Antibody edits at the tyrosine-bearing face of a sand fly acyl-CoA-binding protein homolog

A tyrosine, set in a loop among charged neighbours, was the landmark of this binding site. The target was an acyl-CoA-binding protein homolog from sand flies (Phlebotominae), possibly a single domain of it, and the binder was an antibody Fv. Every structure and outcome here was computed, and none was measured.

Target sequence: MSLDEKFNEAAKTAREISDKVTKEEWMEVYALYKQATEGDNYRGRPSMGDIRGKALWQAWFNLIGMDQCEAKEKYITFVEQLCQVHRTNLN

Starting antibody: VH: QVQLKESGPGLVAPSQSLSITCTVSGFSLTDSLIHWVRQPPGKGLEWLGVITPGDDTKYNSALMSRVSISKDNSKSQVFLKMKSLQTDDTAMYYCARAGRRKKNTSSVMDYWGQGTSVTVSS VL: QAVVTQESALTTSPGETVTLTCRSSTGAFSSASYANWVQEKPDHLFTGLIGGSSKRSPGVPARFSGSLIGDKAALTITGAQTEDEAIYFCALNINYQWVFGGGTKLTVL

Co-folded model of the target and the binder:
């Protein structure tokens, strides 16, 4: 499978487990996804009243400089780790 | 014909501030990141920071209290300011382009300016 | 306090294959996989060569390629030419900071 195919499969998995991950875990999933698909965060900062949007924006901004293909690989690995953690926690 | 050109003071006294202007042409500052990098005499490159199309900045953590980057999109200019200069701040100073909004790969500084020499001496 | 290490100098001949390496002091394997390579020619002429995932910048000759060899990033010049005589810097993004190596002086005799 190509990197893009593996990445697309990981994105599908992330949506399937999205209700099981913590807010902090989801911020990392989101940030890596944005870095992988759009690259460095060029968007303007959200307003002060948008606490969730600001946290997500900042998580993505923190990845500035990470290569898009590196972000895809880290995304795939992180989603796999989340699956292992949350399967273990389902007993 | 992407071009970047740095213009700075040349000589700066210790404890004073540095201002360098990077003027760009052949691309828009709304589409690319601009990095600042310096090279002390006979030494390697040191990354100083980056400014995004949206005016957000990130700096080398070792220097962030002294470094400031800003820009004026309409004048195609990026500004580096450093305060509290010492002799070990003597270097060639460069601006470099990375990433384009449509084709953001962000991973390589593809075009560099010629650099401007800054000497910190009394 | 990551340090990026490169060979200080290498010598090759026209037509030969030469490989330059780049390693992080932290041993971070994934960071080396996405090294950026920059060429400095005389009078401070800097040009980006290779980005992450071994992407060549537009106009960079196909003889330049990037790869991972063990825990090191590698720049390989297949069929070196005399105009390839230059200083080659690698840059790694470590903890979201760009860190350059000391540069490798390549001599082509």
């Amino acid at each position: 499978m190509s990197l893009d195919e593996k990445f697309n499969e990981a994105a599908k998995t992330a949506r399937e487990i999205s209700d099981k991950v913590t807010k902090e875990e989801w911020m990392e999933v989101y940030a890596l996804y944005k870095q992988a698909t759009e690259g460095d965060n060029y968007r303007g900062r959200p307003s002060m009243g948008d606490i969730r949007g600001k946290a997500l924006w900042q998580a993505w901004f923190n990845l500035i400089g990470m290569d898009q293909c590196e972000a895809k690989e880290k995304y795939i690995t992180f989603v796999e780790q989340l699956c292992q953690v949350h399967r273990t926690n389902l007993n | 014909q992407v071009q970047l050109k740095e213009s700075g003071p040349g000589l700066v006294a210790p404890s004073q501030s540095l201002s360098i202007t990077c003027t760009v042409s052949g691309f828009s500052l709304t589409d690319s990141l601009i990095h600042w990098v310096r090279q002390p005499p006979g030494k390697g490159l040191e990354w100083l920071g980056v400014i995004t199309p949206g005016d957000d900045t990130k700096y080398n953590s070792a220097l962030m209290s002294r470094v400031s980057i800003s820009k004026d999109n309409s004048k195609s200019q990026v500004f580096l300011k450093m305060k509290s200069l010492q002799t070990d701040d003597t270097a060639m100073y460069y601006c470099a382009r990375a990433g384009r909004r449509k084709k953001n790969t962000s991973s390589v500084m593809d075009y560099w300016g010629q650099g401007t020499s800054v000497t910190v001496s009394s | 306090q990551a340090v990026v290490t490169q060979e200080s100098a290498l010598t090759t001949s026209p037509g030969e294959t030469v490989t330059l390496t780049c390693r992080s002091s932290t041993g971070a394997f994934s960071s080396a996989s996405y090294a950026n390579w920059v060429q400095e020619k005389p009078d401070h002429l800097f040009t980006g060569l290779i980005g992450g995932s071994s992407k060549r910048s537009p106009g960079v000759p196909a003889r330049f390629s990037g790869s991972l060899i063990g825990d090191k990033a590698a720049l390989t010049i297949t069929g070196a030419q005399t105009e390839d005589e230059a200083i080659y810097f690698c840059a790694l993004n470590i903890n979201y900071q760009w860190v350059f190596g000391g540069g490798t002086k390549l001599t082509v005799l």

Residues were numbered sequentially along each chain, not by an antibody scheme. The landmark, target Y42, shared a loop with D40 and R45. Nearby, a target helix carrying W57, F61, N62 and L63 led into a loop from I64 to D67, followed by a helix beginning at Q68. Each variant was made from the working design, the best so far, and compared with it.

Variant 1. The edit was T to Y at position 57 in heavy-chain CDR-H2, where the threonine only grazed target F61. Predicted binding was unchanged. The tyrosine also just grazed F61, and light-chain Y34 lost its packing on target C69. Aromatic rings can pack well together, but this position apparently did not bring them close enough. The starting antibody remained the working design.

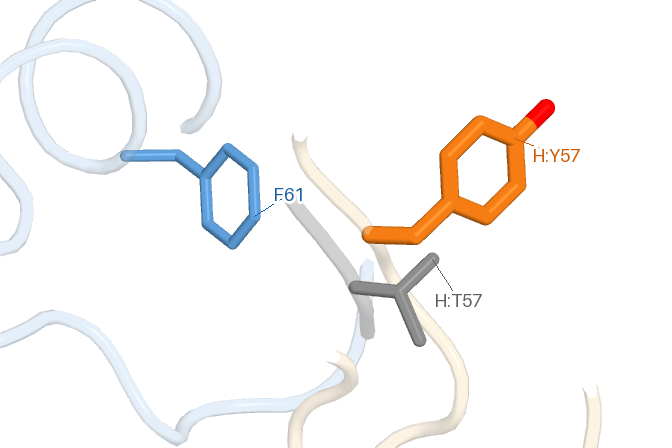
Heavy-chain T to Y at position 57 beside target F61, with the old side chain gray, the new one orange and target residues blue. Throughout, dashed lines are the polar contacts of just the one model drawn; the text follows the consensus of the predictions, so the two can differ.

Variant 2. The heavy-chain edits were K to W at position 58 (CDR-H2) and T to Y at position 105 (CDR-H3), joined by light-chain Y to R at position 34 (CDR-L1). The lysine had hydrogen-bonded to the backbone of target N62, and the threonine had brushed target Q68. The tyrosine had lain against target D67, C69, E70 and E73, with a hydrogen bond to E73. The variant ranked worse and was dropped. No reliable pose emerged. Arginine might seem suited to that acidic patch, but giving up the ring and the lysine's hydrogen bond may have outweighed any attraction.

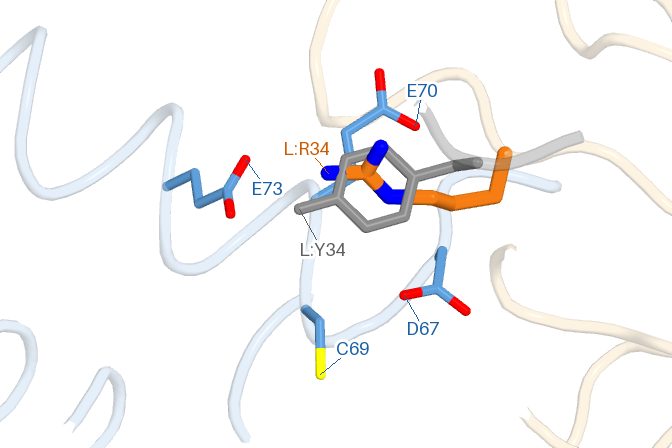
Light-chain Y to R at position 34, with target D67, C69, E70 and E73.

Variant 3. In light-chain CDR-L3, the edit was N to F at position 93. The asparagine had packed only on target G65. Predicted affinity rose sharply, and this became the working design. The phenylalanine spread across target L63, I64, G65 and M66, while heavy-chain K58 gained a hydrogen bond to the backbone of target I64. Glycine has no side chain and leaves room for a flat ring to lie against the backbone. With nonpolar neighbours on either side, this stretch probably suited phenylalanine far better than a small polar amide.

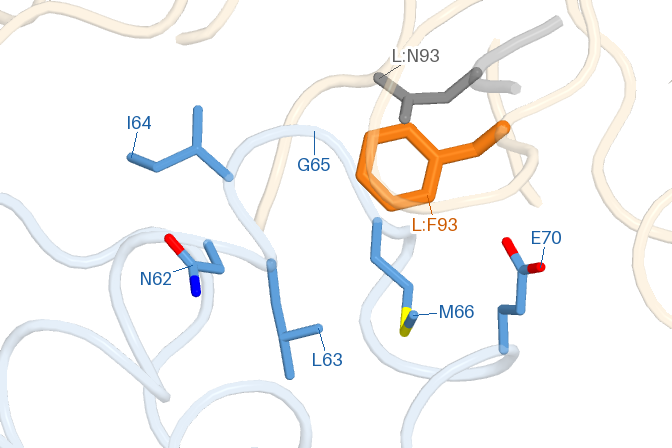
Light-chain N to F at position 93, with target N62 through M66 and E70.

Variant 4. The next edit was F to G at position 93 of the light chain, removing the ring that covered target L63 through M66. The result was a large predicted loss, and the phenylalanine was kept. The complex could no longer be modelled with confidence. As a lone edit, this supported the inference that the ring anchored the interface, although glycine may also have loosened the antibody loop.

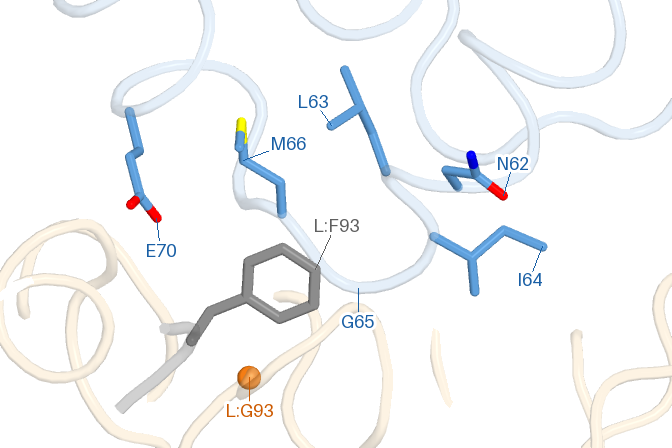
Light-chain F to G at position 93, with target N62 through M66 and E70.

Variant 5. Heavy-chain T to S at position 105 and V to G at position 108, both in CDR-H3, came with light-chain Y to K at position 96 in CDR-L3. The threonine had skimmed target G39, D40 and Q68, the valine had no steady contact, and the tyrosine had packed on target L63. This variant ranked far worse and was discarded. Its pose was uncertain. A charge beside the leucine or lost support within CDR-H3 could have been responsible, but the combination did not separate them.

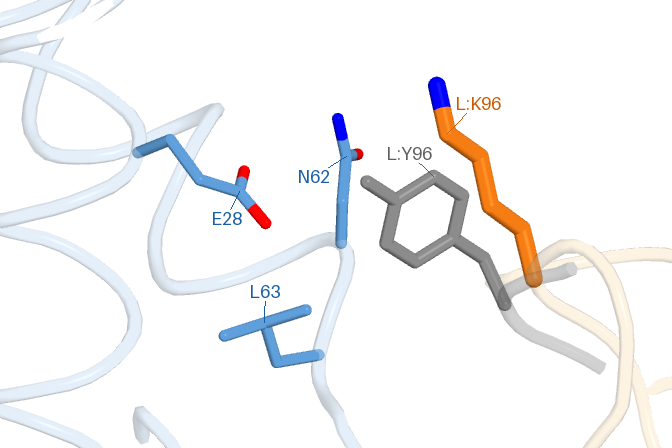
Light-chain Y to K at position 96, with target E28, N62 and L63.

Variant 6. Heavy-chain CDR-H2 received T to A at position 57, where the threonine lay at the fringe of target F61. Predicted binding was improved, and the alanine was carried forward. It scarcely reached F61 itself, but the neighbouring heavy-chain K58 now packed on that ring. Since threonine, tyrosine and alanine all made only marginal contact, the benefit was probably indirect, perhaps a small adjustment of the loop.

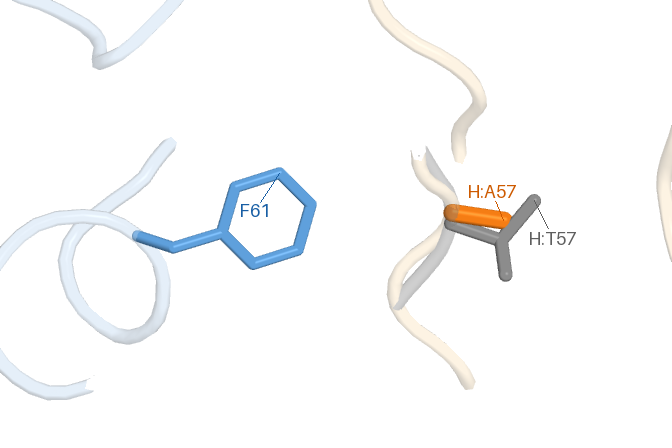
Heavy-chain T to A at position 57, next to target F61.

Variant 7. The heavy-chain edit T to S at position 105 was made alone. In the current working design, this threonine had no consistent target contact. The ranking held level, so the edit was not adopted. Serine brushed target G39, D40 and Q68, and light-chain Y96 lost a hydrogen bond to target E28. The threonine's methyl group seemed to matter little, which also made this edit an unlikely sole cause of the predicted loss in variant 5.

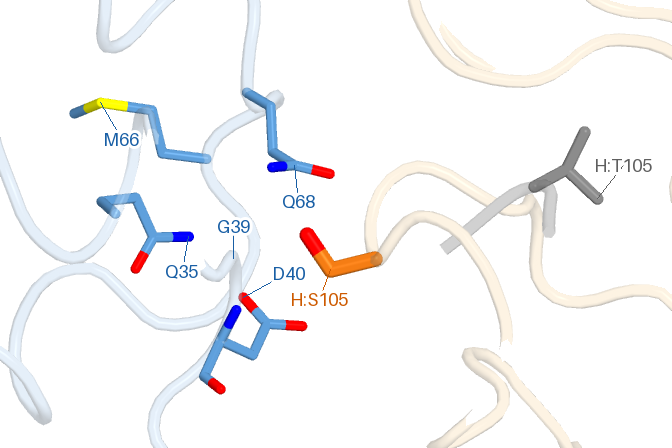
Heavy-chain T to S at position 105, with target Q35, G39, D40, M66 and Q68.

Variant 8. The light-chain edit was Y to H at position 96. The tyrosine had packed on target L63 and M66 and hydrogen-bonded to target E28. Predicted affinity stayed about the same, and tyrosine was retained. Histidine packed on target N62 and L63 without the E28 bond. A smaller ring apparently served as well, and the bond to E28 again looked dispensable.

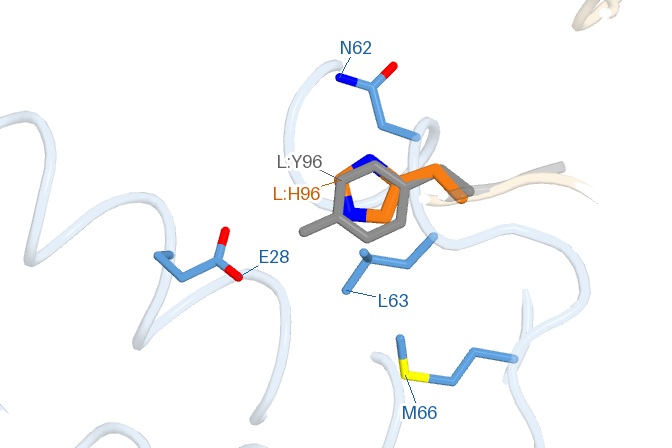
Light-chain Y to H at position 96, with target E28, N62, L63 and M66.

Variant 9. In heavy-chain CDR-H2, G to K at position 54 replaced a glycine in faint contact with target Y42. There was neither a predicted gain nor a loss, and the working design stood. The lysine packed on target G44 but formed no salt bridge. This edge of the site seemed to have room for a long side chain without rewarding it.

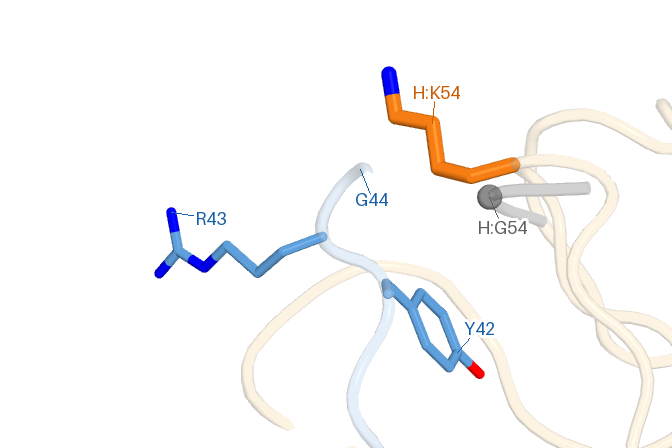
Heavy-chain G to K at position 54, with target Y42, R43 and G44.

Variant 10. Heavy-chain K to N at position 103 in CDR-H3 was combined with light-chain Y to K at position 34 and F to S at position 93. The old lysine had no steady partner. The tyrosine had covered target D67, C69, E70 and E73, and the phenylalanine target I64, G65 and M66. The modelled interaction got much weaker, and none of the edits was kept. In a shifted pose, the asparagine packed on target Q68, the new lysine formed a salt bridge with target D67, and the serine had no stable contact. Heavy-chain contacts with target Y42 increased, but hydrogen bonds from heavy-chain K58 to target I64 and light-chain S53 to target D67 disappeared. An exposed salt bridge was probably poor compensation for the lost aromatic packing.

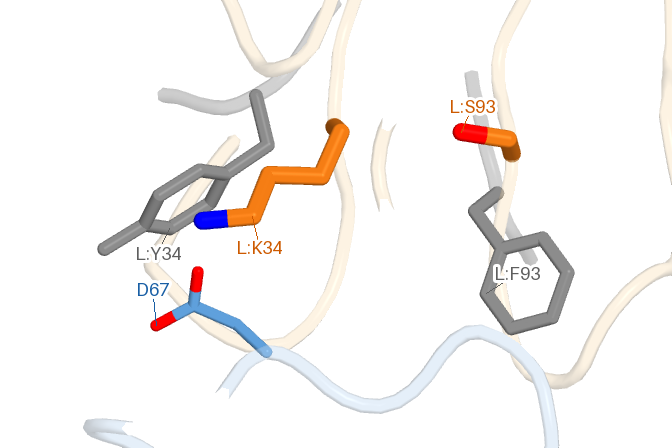
Light-chain Y to K at position 34 and F to S at position 93, with target D67.

Variant 11. Heavy-chain R to W at position 100 in CDR-H3 accompanied light-chain Y to N at position 34 and F to E at position 93. The arginine had only glanced off target Y42. The tyrosine had rested on the acidic patch around target E70, and the phenylalanine on target I64 through M66. Predicted affinity fell steeply, leaving the working design in place. No dependable pose was found. Both light-chain rings were gone, and glutamate was likely a poor match for a nonpolar stretch bordered by acids, though no edit could be blamed individually.

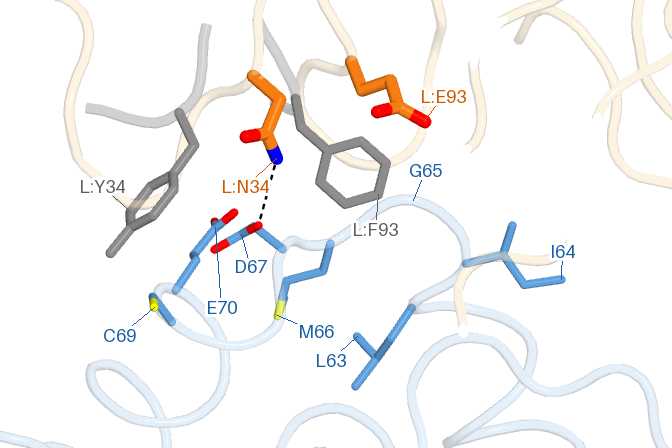
Light-chain Y to N at position 34 and F to E at position 93, with target L63 through D67, C69 and E70.

Variant 12. All edits were in the heavy chain: T to S at position 52 in CDR-H2, and A to V at position 98 and T to S at position 105 in CDR-H3. T52 had packed on target F61, while the other two lacked steady contacts. The variant ranked better and became the working design. S52 still packed on target F61, V98 just reached target Y42, and S105 grazed target Q68. Elsewhere in the heavy chain, L33 gained packing on target I64, D56 packed on target R45, and N104 made a backbone hydrogen bond to target Q68, although K58 stopped packing on F61. The loops may have settled into a closer fit. The edit at 105 had been neutral alone, which pointed to the other two or to the combination.

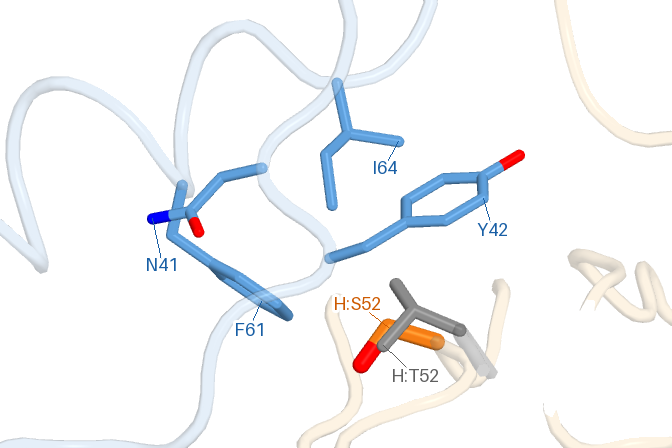
Heavy-chain T to S at position 52, with target N41, Y42, F61 and I64.

Variant 13. Heavy-chain K to G at position 103 removed a side chain in only slight contact with target Q68. The modelled interaction was no stronger or weaker, and lysine stayed. Glycine remained at the margin of Q68, and heavy-chain R100 gained packing on target Y42. The lysine's length and charge apparently contributed little.

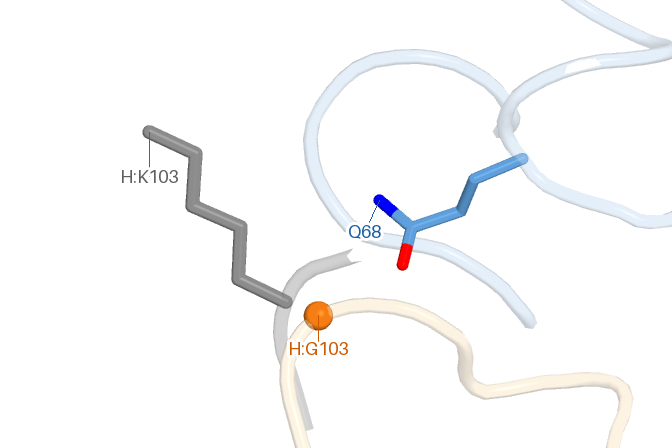
Heavy-chain K to G at position 103, near target Q68.

Variant 14. Heavy-chain D to F at position 56 in CDR-H2 was joined by light-chain F to A at position 93 and Y to H at position 96. The aspartate had formed a salt bridge with target R45 and packed on R45, W57 and F61. The phenylalanine had covered target I64 through M66, and the tyrosine target L63 and M66. Predicted binding was greatly reduced, and the variant was set aside. The model gave no trustworthy pose. Histidine at 96 had been tolerated earlier, so the likelier causes were the missing ring at 93, the missing salt bridge, or both.

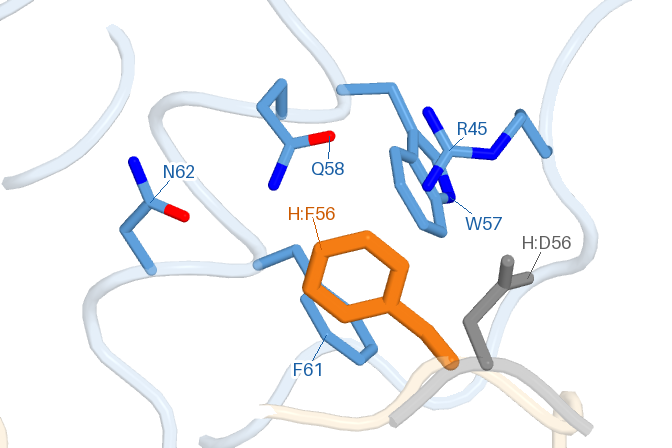
Heavy-chain D to F at position 56, with target R45, W57, Q58, F61 and N62.

Variant 15. The edit in heavy-chain CDR-H3 was N to E at position 104. The asparagine had a backbone hydrogen bond to target Q68 and a hydrogen bond to target K72. The variant ranked alongside the working design and did not replace it. Glutamate only brushed Q68 and formed no salt bridge with K72. The lost hydrogen bonds may have been worth little because water could satisfy the same groups.

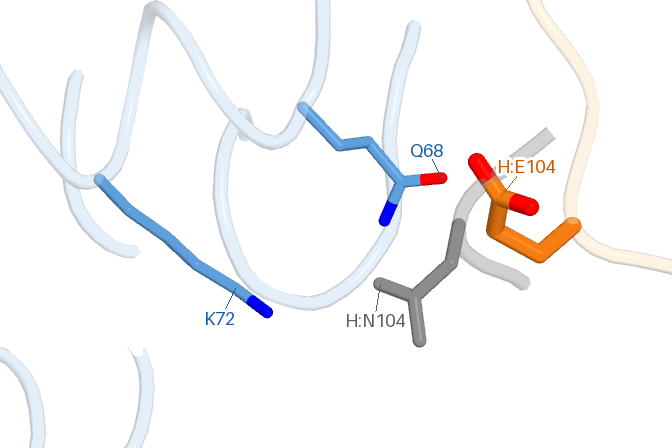
Heavy-chain N to E at position 104, with target Q68 and K72.

Variant 16. The heavy chain received P to S at position 53 in CDR-H2, with R to L at position 101 and S to T at position 106 in CDR-H3. The proline had packed on target Y42, the arginine had formed a salt bridge with target D40, and the serine had no regular partner. A predicted loss followed, and the edits were dropped. Serine at 53 hydrogen-bonded to the backbone of Y42, but neither leucine nor threonine held a contact. Heavy-chain R100 gained packing on Y42, while heavy-chain L33 lost target I64 and heavy-chain N104 lost its backbone bond to target Q68. The new contacts plausibly failed to make up for the proline's packing and the charge pair.

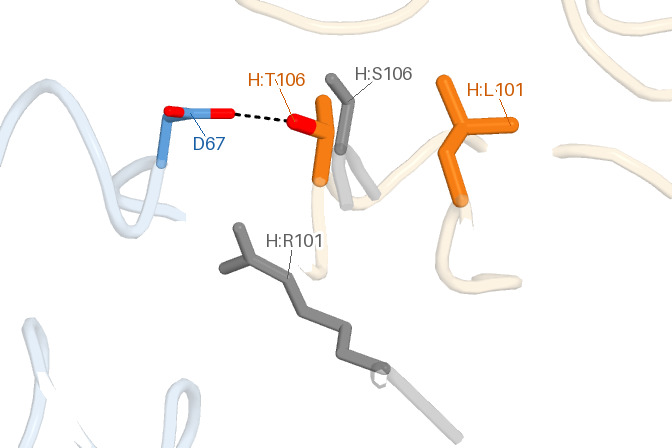
Heavy-chain R to L at position 101 and S to T at position 106, with target D67.

Variant 17. The heavy-chain edits were P to I at position 53, K to L at position 58 and K to H at position 103. P53 had rested on target Y42, and K103 had grazed target Q68. K58 had packed on target N62 and hydrogen-bonded to the backbones of N62 and I64. The variant ranked far worse and was not kept. The antibody took a different pose, with leucine on target Y42 and no steady contact for isoleucine or histidine. Leucine's side chain cannot donate hydrogen bonds, so losing the lysine's hold may have contributed, as may losing the rigid proline.

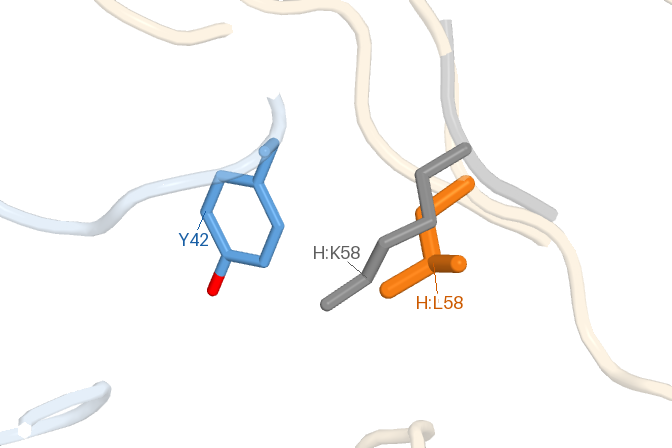
Heavy-chain K to L at position 58, with target Y42.

The best design overall was variant 12, which ranked far better than the start and had a confidently predicted interface. It carried light-chain F93 and heavy-chain S52, A57, V98 and S105.

Final antibody: VH: QVQLKESGPGLVAPSQSLSITCTVSGFSLTDSLIHWVRQPPGKGLEWLGVISPGDDAKYNSALMSRVSISKDNSKSQVFLKMKSLQTDDTAMYYCARVGRRKKNSSSVMDYWGQGTSVTVSS VL: QAVVTQESALTTSPGETVTLTCRSSTGAFSSASYANWVQEKPDHLFTGLIGGSSKRSPGVPARFSGSLIGDKAALTITGAQTEDEAIYFCALFINYQWVFGGGTKLTVL

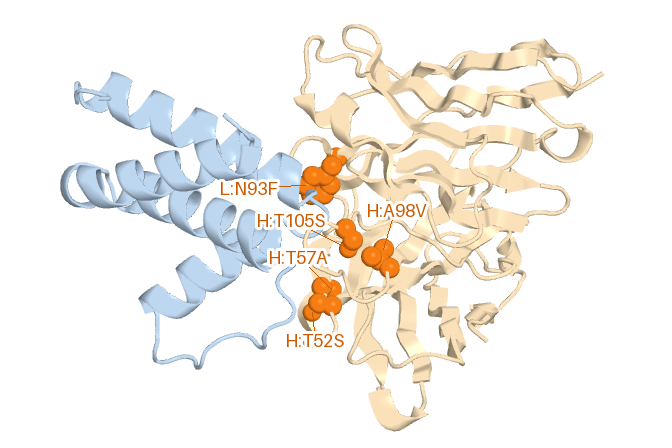
The whole final complex, with the target pale blue, the binder pale orange and side chains that differ from the start as orange spheres.

Above all, the predictions favored an aromatic ring at light-chain position 93, lying across target I64, G65 and M66. Every variant that replaced this phenylalanine with a small or charged residue ranked far worse. Beside it, light-chain W98 packed on target G65, and either tyrosine or histidine at light-chain 96 served against target L63. Tyrosine at light-chain 34 was favored over charged or smaller polar residues at the acidic patch, though it was only ever replaced in combination.

On the heavy chain, the favored design paired D56 with target R45 and R101 with target D40, placed P53 and L33 against target Y42, and used K58 to hydrogen-bond to the backbone of target N62 and I64. The evidence for these came from the modelled contacts and combined edits. Small residues at heavy-chain 52 and 57 suited the region near target F61, while heavy-chain 54, 103, 104 and 105 tolerated the single edits tried. The predictions argued against trading the light-chain rings for charges, or replacing the heavy chain's charged contacts with hydrophobic side chains.